This guide concerns an ArsR family transcriptional regulator from Cellulomonas; the sequence shown may be only one domain of it. Regulators of this family typically bind DNA and respond to metal ions or other signals.

Target sequence: MLPIFRSDLQARLLLHLLTSDHGDSASDLARATGAPVPTVHREVTRLAAAGLLRSEHRGRTILYRADEENPATVPLRQLVLISHGPVELLRQTLADVPGIIVAKVFGSWAARASGEPGPSPGDVDLLVVGPVDRRALFATLSDLEPRVGRPINPTVIGEDRWARSDDPLVDEIRSRPTIDIVGG

The binder is a small helical protein of 64 residues. Starting binder sequence: DDDDDDDDDRRRRRRRRFREFLRILKQLLEAFEKQKDKGNPPVHEIYRELLEAYEEYEELYRRR

This is the structural model for those sequences.
Amino acid sequence: MLPIFRSDLQARLLLHLLTSDHGDSASDLARATGAPVPTVHREVTRLAAAGLLRSEHRGRTILYRADEENPATVPLRQLVLISHGPVELLRQTLADVPGIIVAKVFGSWAARASGEPGPSPGDVDLLVVGPVDRRALFATLSDLEPRVGRPINPTVIGEDRWARSDDPLVDEIRSRPTIDIVGG
Amino acid sequence: DDDDDDDDDRRRRRRRRFREFLRILKQLLEAFEKQKDKGNPPVHEIYRELLEAYEEYEELYRRR
Repeated sequence: MLPIFRSDLQARLLLHLLTSDHGDSASDLARATGAPVPTVHREVTRLAAAGLLRSEHRGRTILYRADEENPATVPLRQLVLISHGPVELLRQTLADVPGIIVAKVFGSWAARASGEPGPSPGDVDLLVVGPVDRRALFATLSDLEPRVGRPINPTVIGEDRWARSDDPLVDEIRSRPTIDIVGG
Repeated sequence: DDDDDDDDDRRRRRRRRFREFLRILKQLLEAFEKQKDKGNPPVHEIYRELLEAYEEYEELYRRR
């Protein structure tokens, strides 16, 4: 699949900026992405010149954030959320886990990926349906968290519970946006 | 994703995800298209890159 972004750094910067509810300096972004400050500064300057970021001066410091008034911001956020970060890592990792019938990301990550406005997503809420080895699954997810950069909160249920029509958790998940990780 | 290896189901799911990806990419392309005539060089550059990406991905998605 062709990269949409110029570099892995650009993708990481956009993921951070589009999933944050506060402004960040170039130094903050360099820490978050592991890149040198001058490199980050060049990239955020380019993104701001393209109208994707808004800058604000706080004393001598420039803070950057996503420009929510740009019509490109919502689809860009959606694209980044479905193609980078936790979703792709979870798809790759969980594809080989025995017992998973269905796995879905739900909650704020899925809501933002669907284009719904709201606060920046926090932890990754993951539903797993099926007769999985819970200890092995949790170990796998724990090993993945540093690469995801966010805590992963798994909820594991059986197929019989997932099929119920009187379960408040199942009803909530089925009624709201989700991102398919395993199954459909 | 029981013990039944169903290539049709896997292909259908992959195709749905790819269609959704293309839909969003097209929305992004259209947002930049509206801005390309007013924008500075980074806007025009990003629009061209998105257009090339969209056309290549659309070709990969199409069945012949």

The site is a mostly greasy surface on the target. It combines the chain's start near Leu2 and Ile4, a helical stretch around Arg46, Ala49 and Ala50, and another from Ala72 to Leu79, with Arg91 and Gly183 at the edge. The binder lays two helices across it. Helix 1 places Ile24, Leu28 and Phe32 on the greasy part, while helix 2 brings Glu45 to the target's Arg46 and Tyr57 to Leu2.

Every structure here, and every gain, loss or tie, is a computer's estimate and not a laboratory measurement. Each design is compared with the parent sequence, the best one so far.

### Design 1: positions 24, 50 and 56

Q: The changes are Ile24 to Thr, Leu50 to Val and Glu56 to Phe. In the parent sequence, Ile24 lies against the target's Pro75, Gln78 and Leu79, Leu50 only grazes Ile4, and Glu56 has no lasting contact. How does the design fare?

A: It underperforms the parent sequence in silico, so the parent stays. The contacts hardly change: Thr24 reaches the same three residues, Val50 still grazes Ile4, and Phe56 finds nothing. One possible reason is that threonine is more polar than isoleucine and suits this greasy surface less.

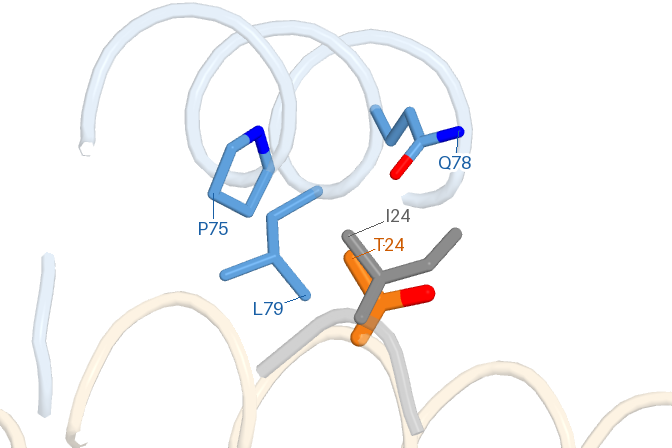
Ile24 to Thr near the target's Pro75, Gln78 and Leu79, with the old side chain in gray, the new one in orange and the target's residues in blue; the old binder is laid onto the new pose. Only one of the repeated predictions is pictured each time, with dashes for its possible hydrogen bonds; some don't hold up in repeat predictions, and the text doesn't count them.

### Design 2: positions 21, 46 and 50

Q: Now Phe21 becomes Ala, Ile46 becomes Phe and Leu50 becomes Phe. Phe21 sits on the target's Leu79, Ile46 rests on Arg46, and Leu50 grazes Ile4. Do the three together help?

A: Yes, the set is computed to be favorable, and all three changes enter the parent sequence. Phe46 covers the target's Arg46, Leu47 and Ala50, and Phe50 reaches Ile4, Phe5, Leu76 and Leu79. Ala21 keeps only glancing contacts. The two new aromatic rings probably bury more greasy surface, though no single change can be credited.

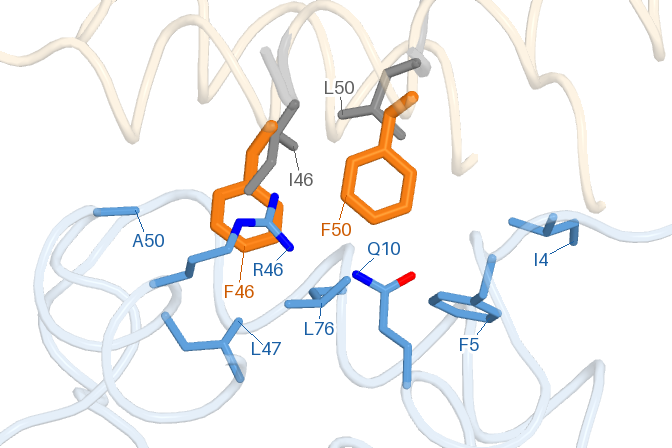
Ile46 to Phe and Leu50 to Phe, with the target's Ile4, Phe5, Gln10, Arg46, Leu47, Ala50 and Leu76.

### Design 3: positions 21, 27 and 42

Q: The changes are Ala21 to Val, Gln27 to Phe and Pro42 to Met. Ala21 brushes Ile4, Leu79 and Ile82, Gln27 brushes Pro75 and Gln78, and Pro42 lies on Ala49 and Ala50. What does the extra bulk do?

A: In silico it performs on a par with the parent sequence, which stays. Val21 settles on Ile4, Phe27 on Pro75, and Met42 adds the target's Arg46 to its two alanines. The contacts grow without a predicted gain, and they don't show why.

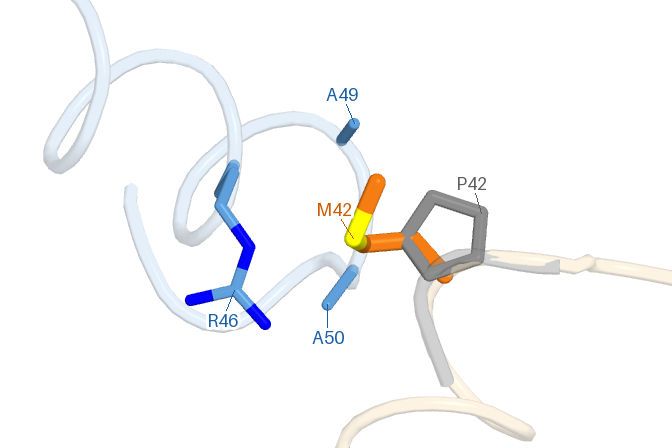
Pro42 to Met beside the target's Arg46, Ala49 and Ala50.

### Design 4: positions 21, 24 and 43

Q: Here Ala21 becomes Tyr, Ile24 becomes Leu and Val43 becomes Ile. Ala21 has only light contacts, Ile24 covers Pro75, Gln78, Leu79 and Ile82, and Val43 sits on Ala50. Is this better than the parent sequence?

A: The computed effect is neutral, and the parent sequence is kept. Tyr21 reaches Met1, Ile4, Ile82 and Ser83. Leu24 gives up Pro75 but holds the rest, and Ile43 stays on Ala50. Elsewhere, Phe50 loses Leu79. Leucine and isoleucine are similarly greasy, which may be why position 24 accepts the swap.

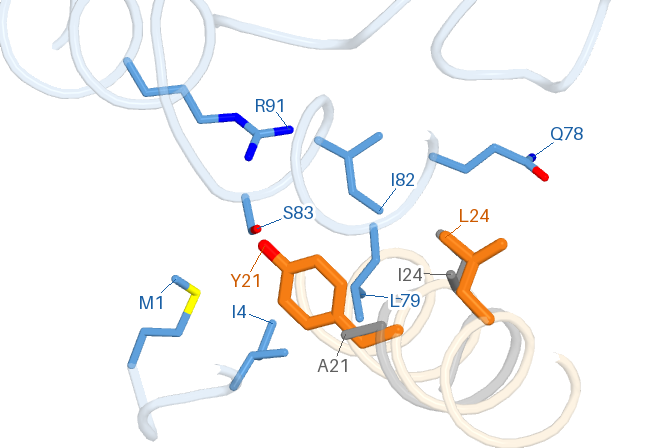
Ile24 to Leu and Ala21 to Tyr, with the target's Met1, Ile4, Gln78, Leu79, Ile82, Ser83 and Arg91.

### Design 5: positions 43 and 57

Q: Val43 becomes Met and Tyr57 becomes Asn. Val43 sits on Ala50; Tyr57 covers Leu2 and Ile4, and its side chain hydrogen-bonds to the backbone of Leu2. Can the smaller asparagine replace the tyrosine?

A: The pair outperforms the parent sequence in silico, and both changes are carried forward. Met43 stays on Ala50. Asn57 keeps the hydrogen bond to Leu2's backbone and touches Met1 and Leu2. Phe18 and Ala21 also gain Met1, while Leu25 trades Leu79 for Ile4 and Phe50 loses Leu76 and Leu79. Asparagine's polar side chain plausibly suits exposed backbone, but the two changes are not separated.

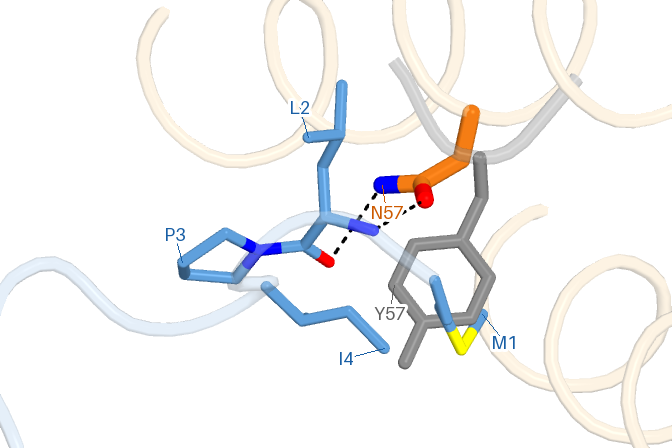
Tyr57 to Asn at the target's Met1, Leu2, Pro3 and Ile4.

### Design 6: positions 28 and 32

Q: Leu28 becomes Ala and Phe32 becomes His. Leu28 is set against Ala72, Pro75 and Leu76, and Phe32 against Leu52 and Ala72. How much does this greasy pair matter?

A: The design underperforms by a wide margin in silico, and the parent sequence stands. The model no longer places the binder reliably, so no new contacts can be read. A likely reason is lost greasy surface, since alanine is smaller and histidine more polar. The two changes cannot be told apart.

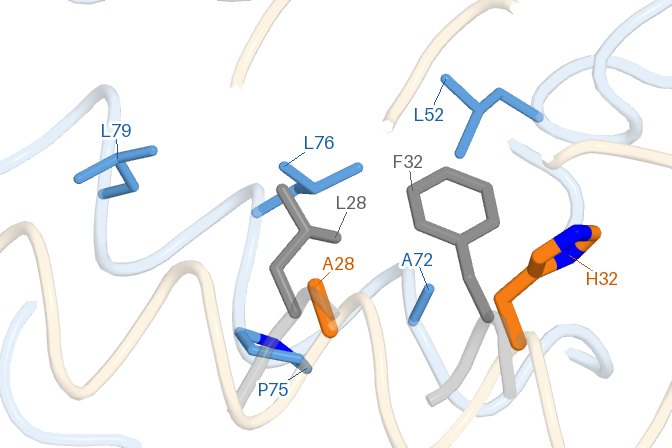
Leu28 to Ala and Phe32 to His, with the target's Leu52, Ala72, Pro75, Leu76 and Leu79.

### Design 7: positions 49 and 52

Q: Glu49 becomes Gln and Glu52 becomes Asp. Glu49 forms salt bridges with the target's Arg6 and Arg46, whereas Glu52 has no steady partner. What follows when the charge at 49 goes?

A: Little changes: the design is computed to be neither favorable nor unfavorable, and the parent sequence remains. Gln49 hydrogen-bonds to Ile4's backbone and to Gln10, while Asp52 still touches nothing. The new hydrogen bonds may make up for the lost salt bridges.

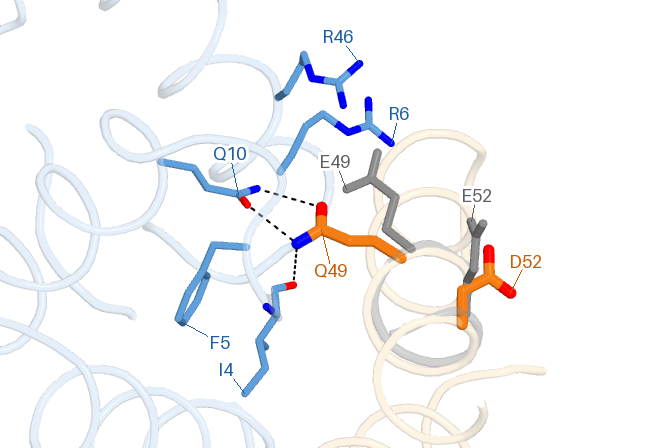
Glu49 to Gln and Glu52 to Asp, with the target's Ile4, Phe5, Arg6, Gln10 and Arg46.

### Design 8: positions 18 and 32

Q: Phe18 becomes Val and Phe32 becomes Met. Phe18 covers Met1, and Phe32 lies on Leu52 and Ala72. Are the aromatic rings essential?

A: Apparently not, as the design matches the parent sequence in silico; the parent is retained. Val18 still covers Met1, and Met32 now only skims Leu52 and Ala72. Nearby, Met43 gains Leu52, and Asn40's hydrogen bond moves from Ala49's backbone to Ala50's. Both replacements stay greasy, which may be enough.

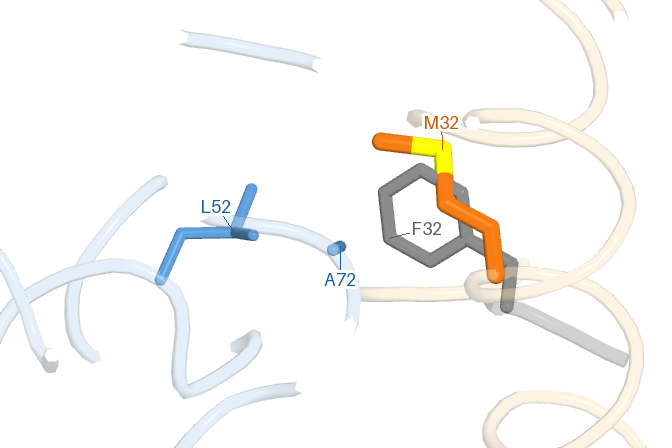
Phe32 to Met near the target's Leu52 and Ala72.

### Design 9: positions 17, 22 and 56

Q: The changes are Arg17 to Glu, Leu22 to Thr and Glu56 to Ala. Arg17 lies against the target's Arg91 despite their like charges, Leu22 skims Met1, and Glu56 skims Leu2. Does reversing the charge at 17 pay off?

A: No, the design is computed to be unfavorable, and the parent sequence stays. Glu17 does form a salt bridge with Arg91, while Thr22 and Ala56 keep the same light touches. The contacts don't explain the loss, and the changes are not isolated.

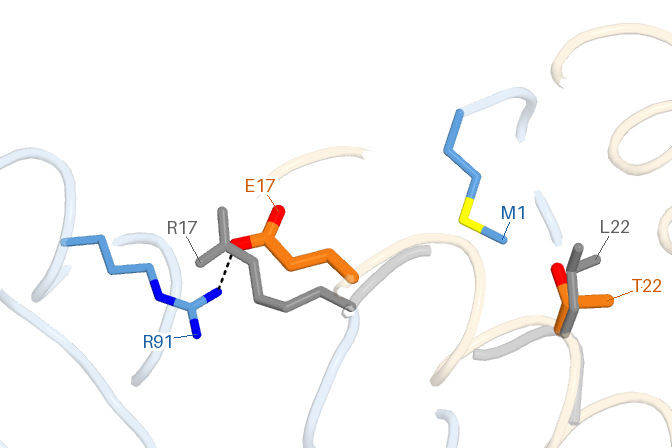
Arg17 to Glu and Leu22 to Thr, with the target's Met1 and Arg91.

### Design 10: positions 4, 17 and 49

Q: Asp4 becomes Glu, Arg17 becomes Leu and Glu49 becomes Gln. Asp4 touches nothing steadily, Arg17 lies on Arg91, and Glu49 bridges to Arg6 and Arg46. What if position 17 is greasy instead?

A: The design comes out level with the parent sequence in silico, and nothing is carried forward. Leu17 turns to Gly149, Arg150 and Pro151. Gln49 touches Arg6 and hydrogen-bonds to Gln10 and Ile4's backbone. Glu4 stays free, and Arg13 loses Gly183. Removing the like charge near Arg91 may offset what is lost, but this is uncertain.

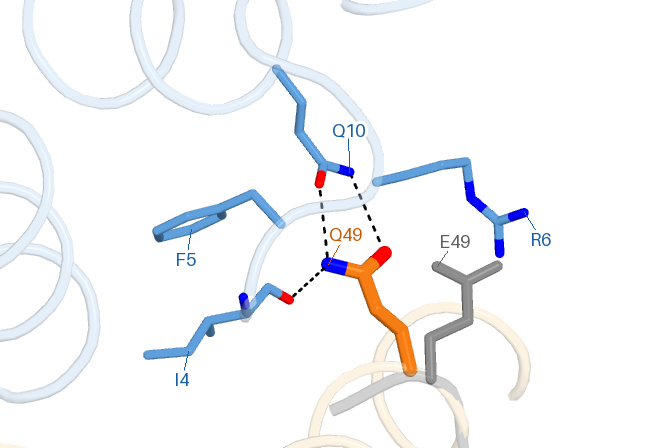
Glu49 to Gln near the target's Ile4, Phe5, Arg6 and Gln10, with the old binder laid onto the new pose.

### Design 11: positions 32 and 57

Q: Phe32 becomes Met and Asn57 becomes Leu. Phe32 covers Leu52 and Ala72; Asn57 touches Met1 and Leu2 and hydrogen-bonds to Leu2's backbone. Is that hydrogen bond indispensable?

A: It seems not, for the design neither outperforms nor underperforms the parent sequence, which is kept. Leu57 loses the hydrogen bond and sits on Pro3, and Met32 only skims its old partners. Phe18 shifts from Met1 to Leu2, and Leu25 from Ile4 to Leu79. Greasy contact with Pro3 may compensate at position 57.

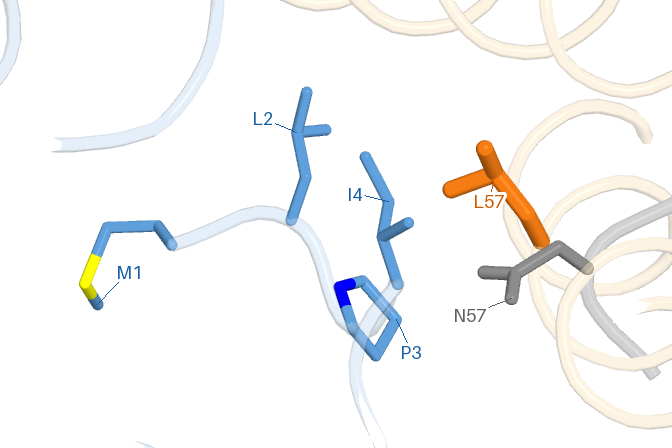
Asn57 to Leu at the target's Met1, Leu2, Pro3 and Ile4.

### Design 12: positions 13, 40 and 60

Q: Arg13 becomes Pro, Asn40 becomes Thr and Leu60 becomes Glu. Arg13 rests on Gly183, Asn40's side chain hydrogen-bonds to Ala49's backbone, and Leu60 skims Met1 and Leu2. Does the interface tolerate all three?

A: It does: the computed outcome is a tie, and the parent sequence stays. Thr40 keeps the hydrogen bond to Ala49's backbone, whereas Pro13 and Glu60 have no steady contact. Threonine, like asparagine, has a polar side chain able to hydrogen-bond, which probably explains the tolerance at 40.

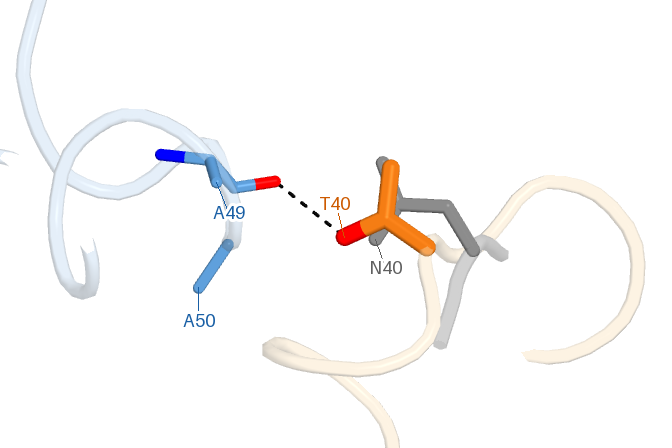
Asn40 to Thr beside the target's Ala49 and Ala50.

### Design 13: positions 43 and 46

Q: Met43 becomes Ile and Phe46 becomes Trp. Met43 sits on Ala50, and Phe46 covers the target's Arg46, Leu47, Ala50 and Leu52. Is a larger aromatic better still?

A: Far from it: the design is computed to be strongly unfavorable, and the parent sequence stands. Trp46 leaves all four partners for Gln10 and Leu14, and Ile43 loses its steady contact. Phe18, Ala21 and Leu25 shift too. Tryptophan may be too large for phenylalanine's place, though the pair is not separated.

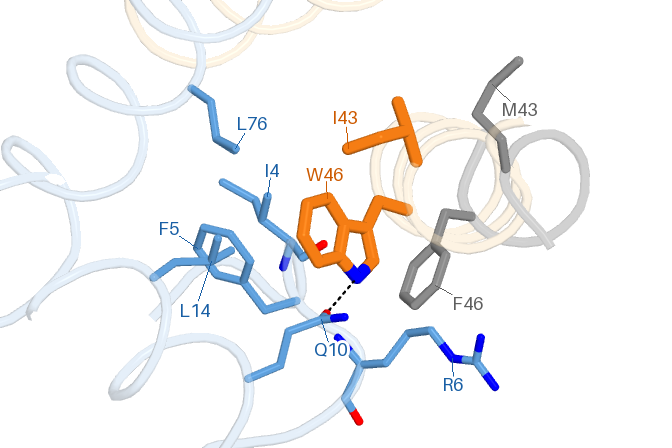
Phe46 to Trp and Met43 to Ile, with the target's Ile4, Phe5, Arg6, Gln10, Leu14 and Leu76 and the old binder laid onto the new pose.

### Design 14: positions 18 and 28

Q: Phe18 becomes Leu and Leu28 becomes Trp. Phe18 covers Met1, and Leu28 lies on Ala72, Pro75 and Leu76. Can position 28 take a big ring?

A: The design falls well short of the parent sequence in silico, which is kept. No trustworthy placement results, so new contacts are unknown. Because Val18 is tolerated in Design 8, tryptophan's bulk at 28 is the likelier problem, but that remains an inference.

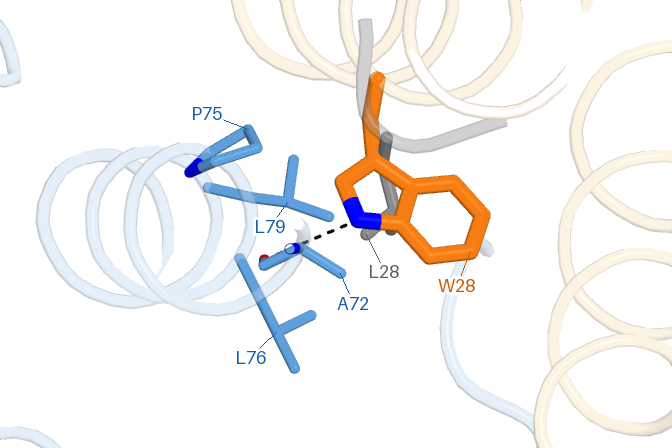
Leu28 to Trp, with the target's Ala72, Pro75, Leu76 and Leu79.

### Design 15: positions 13, 21 and 28

Q: The changes are Arg13 to Asn, Ala21 to Asp and Leu28 to Phe. Arg13 rests on Gly183, Ala21 on Met1, and Leu28 on Ala72, Pro75 and Leu76. Does a smaller ring at 28 fare better than tryptophan?

A: This design also underperforms heavily in silico, and the parent sequence remains. Phe28 keeps its partners and adds Leu79, Asp21 meets Met1 and Ile82, and Asn13 skims Gly183. Leu25 and Phe50 lose Ile4. Asp21's charge beside greasy residues may be costly, but the changes are not isolated.

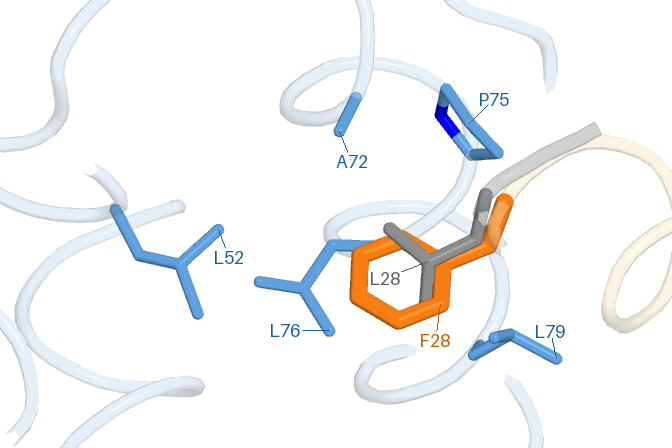
Leu28 to Phe, with the target's Leu52, Ala72, Pro75, Leu76 and Leu79.

### Design 16: positions 49 and 55

Q: Glu49 becomes Gln and Glu55 becomes Ala. Glu49 bridges to Arg6 and Arg46, and Glu55 has no steady contact. What is the expected effect?

A: There is essentially none in silico, so the parent sequence is unchanged. Gln49 touches Arg6 and hydrogen-bonds to Gln10 and Ile4's backbone, and Ala55 touches nothing. Again, hydrogen bonds plausibly stand in for the salt bridges.

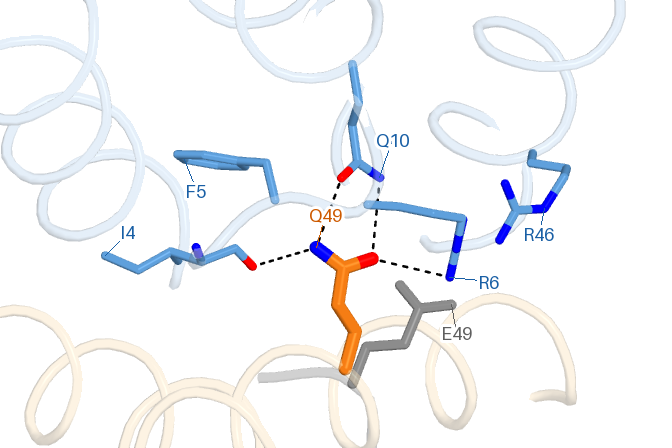
Glu49 to Gln, with the target's Ile4, Phe5, Arg6, Gln10 and Arg46.

### The best design and its lessons

Q: Which sequence is best overall?

A: It is Design 5, which carries Ala21, Met43, Phe46, Phe50 and Asn57 and outperforms the starting binder in silico. Best sequence: DDDDDDDDDRRRRRRRRFREALRILKQLLEAFEKQKDKGNPPMHEFYREFLEAYEENEELYRRR

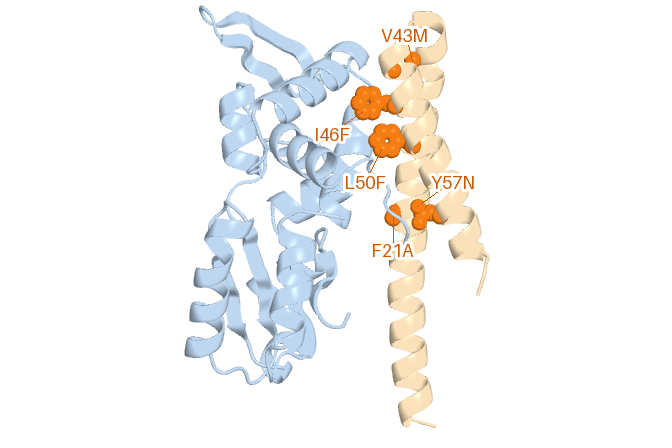
The whole complex, with the target in pale blue, the binder in pale orange and the side chains that differ from the start as orange spheres.

Q: What does this target want from a binder?

A: The predictions favor a greasy core. On helix 1, position 24 takes isoleucine or leucine, and position 32 takes phenylalanine or methionine. Leucine is the safest choice at 28, since every design that replaces it does far worse, always alongside other changes. On helix 2, phenylalanine at 46 and 50 belongs to a favorable set, while tryptophan at 46 appears in a strongly unfavorable one.

Around this core, the predictions favor polar side chains that meet the target's backbone or charges. Asparagine or threonine serves at 40, and glutamate or glutamine at 49. Position 57 accepts asparagine or leucine. Glu45 bridges to the target's Arg46 but is never tested.

What to avoid is less certain: aspartate at 21, histidine at 32 and glutamate at 17 all occur in losing designs, but never alone. New contacts by themselves are a poor guide, because several designs gain them without any predicted benefit.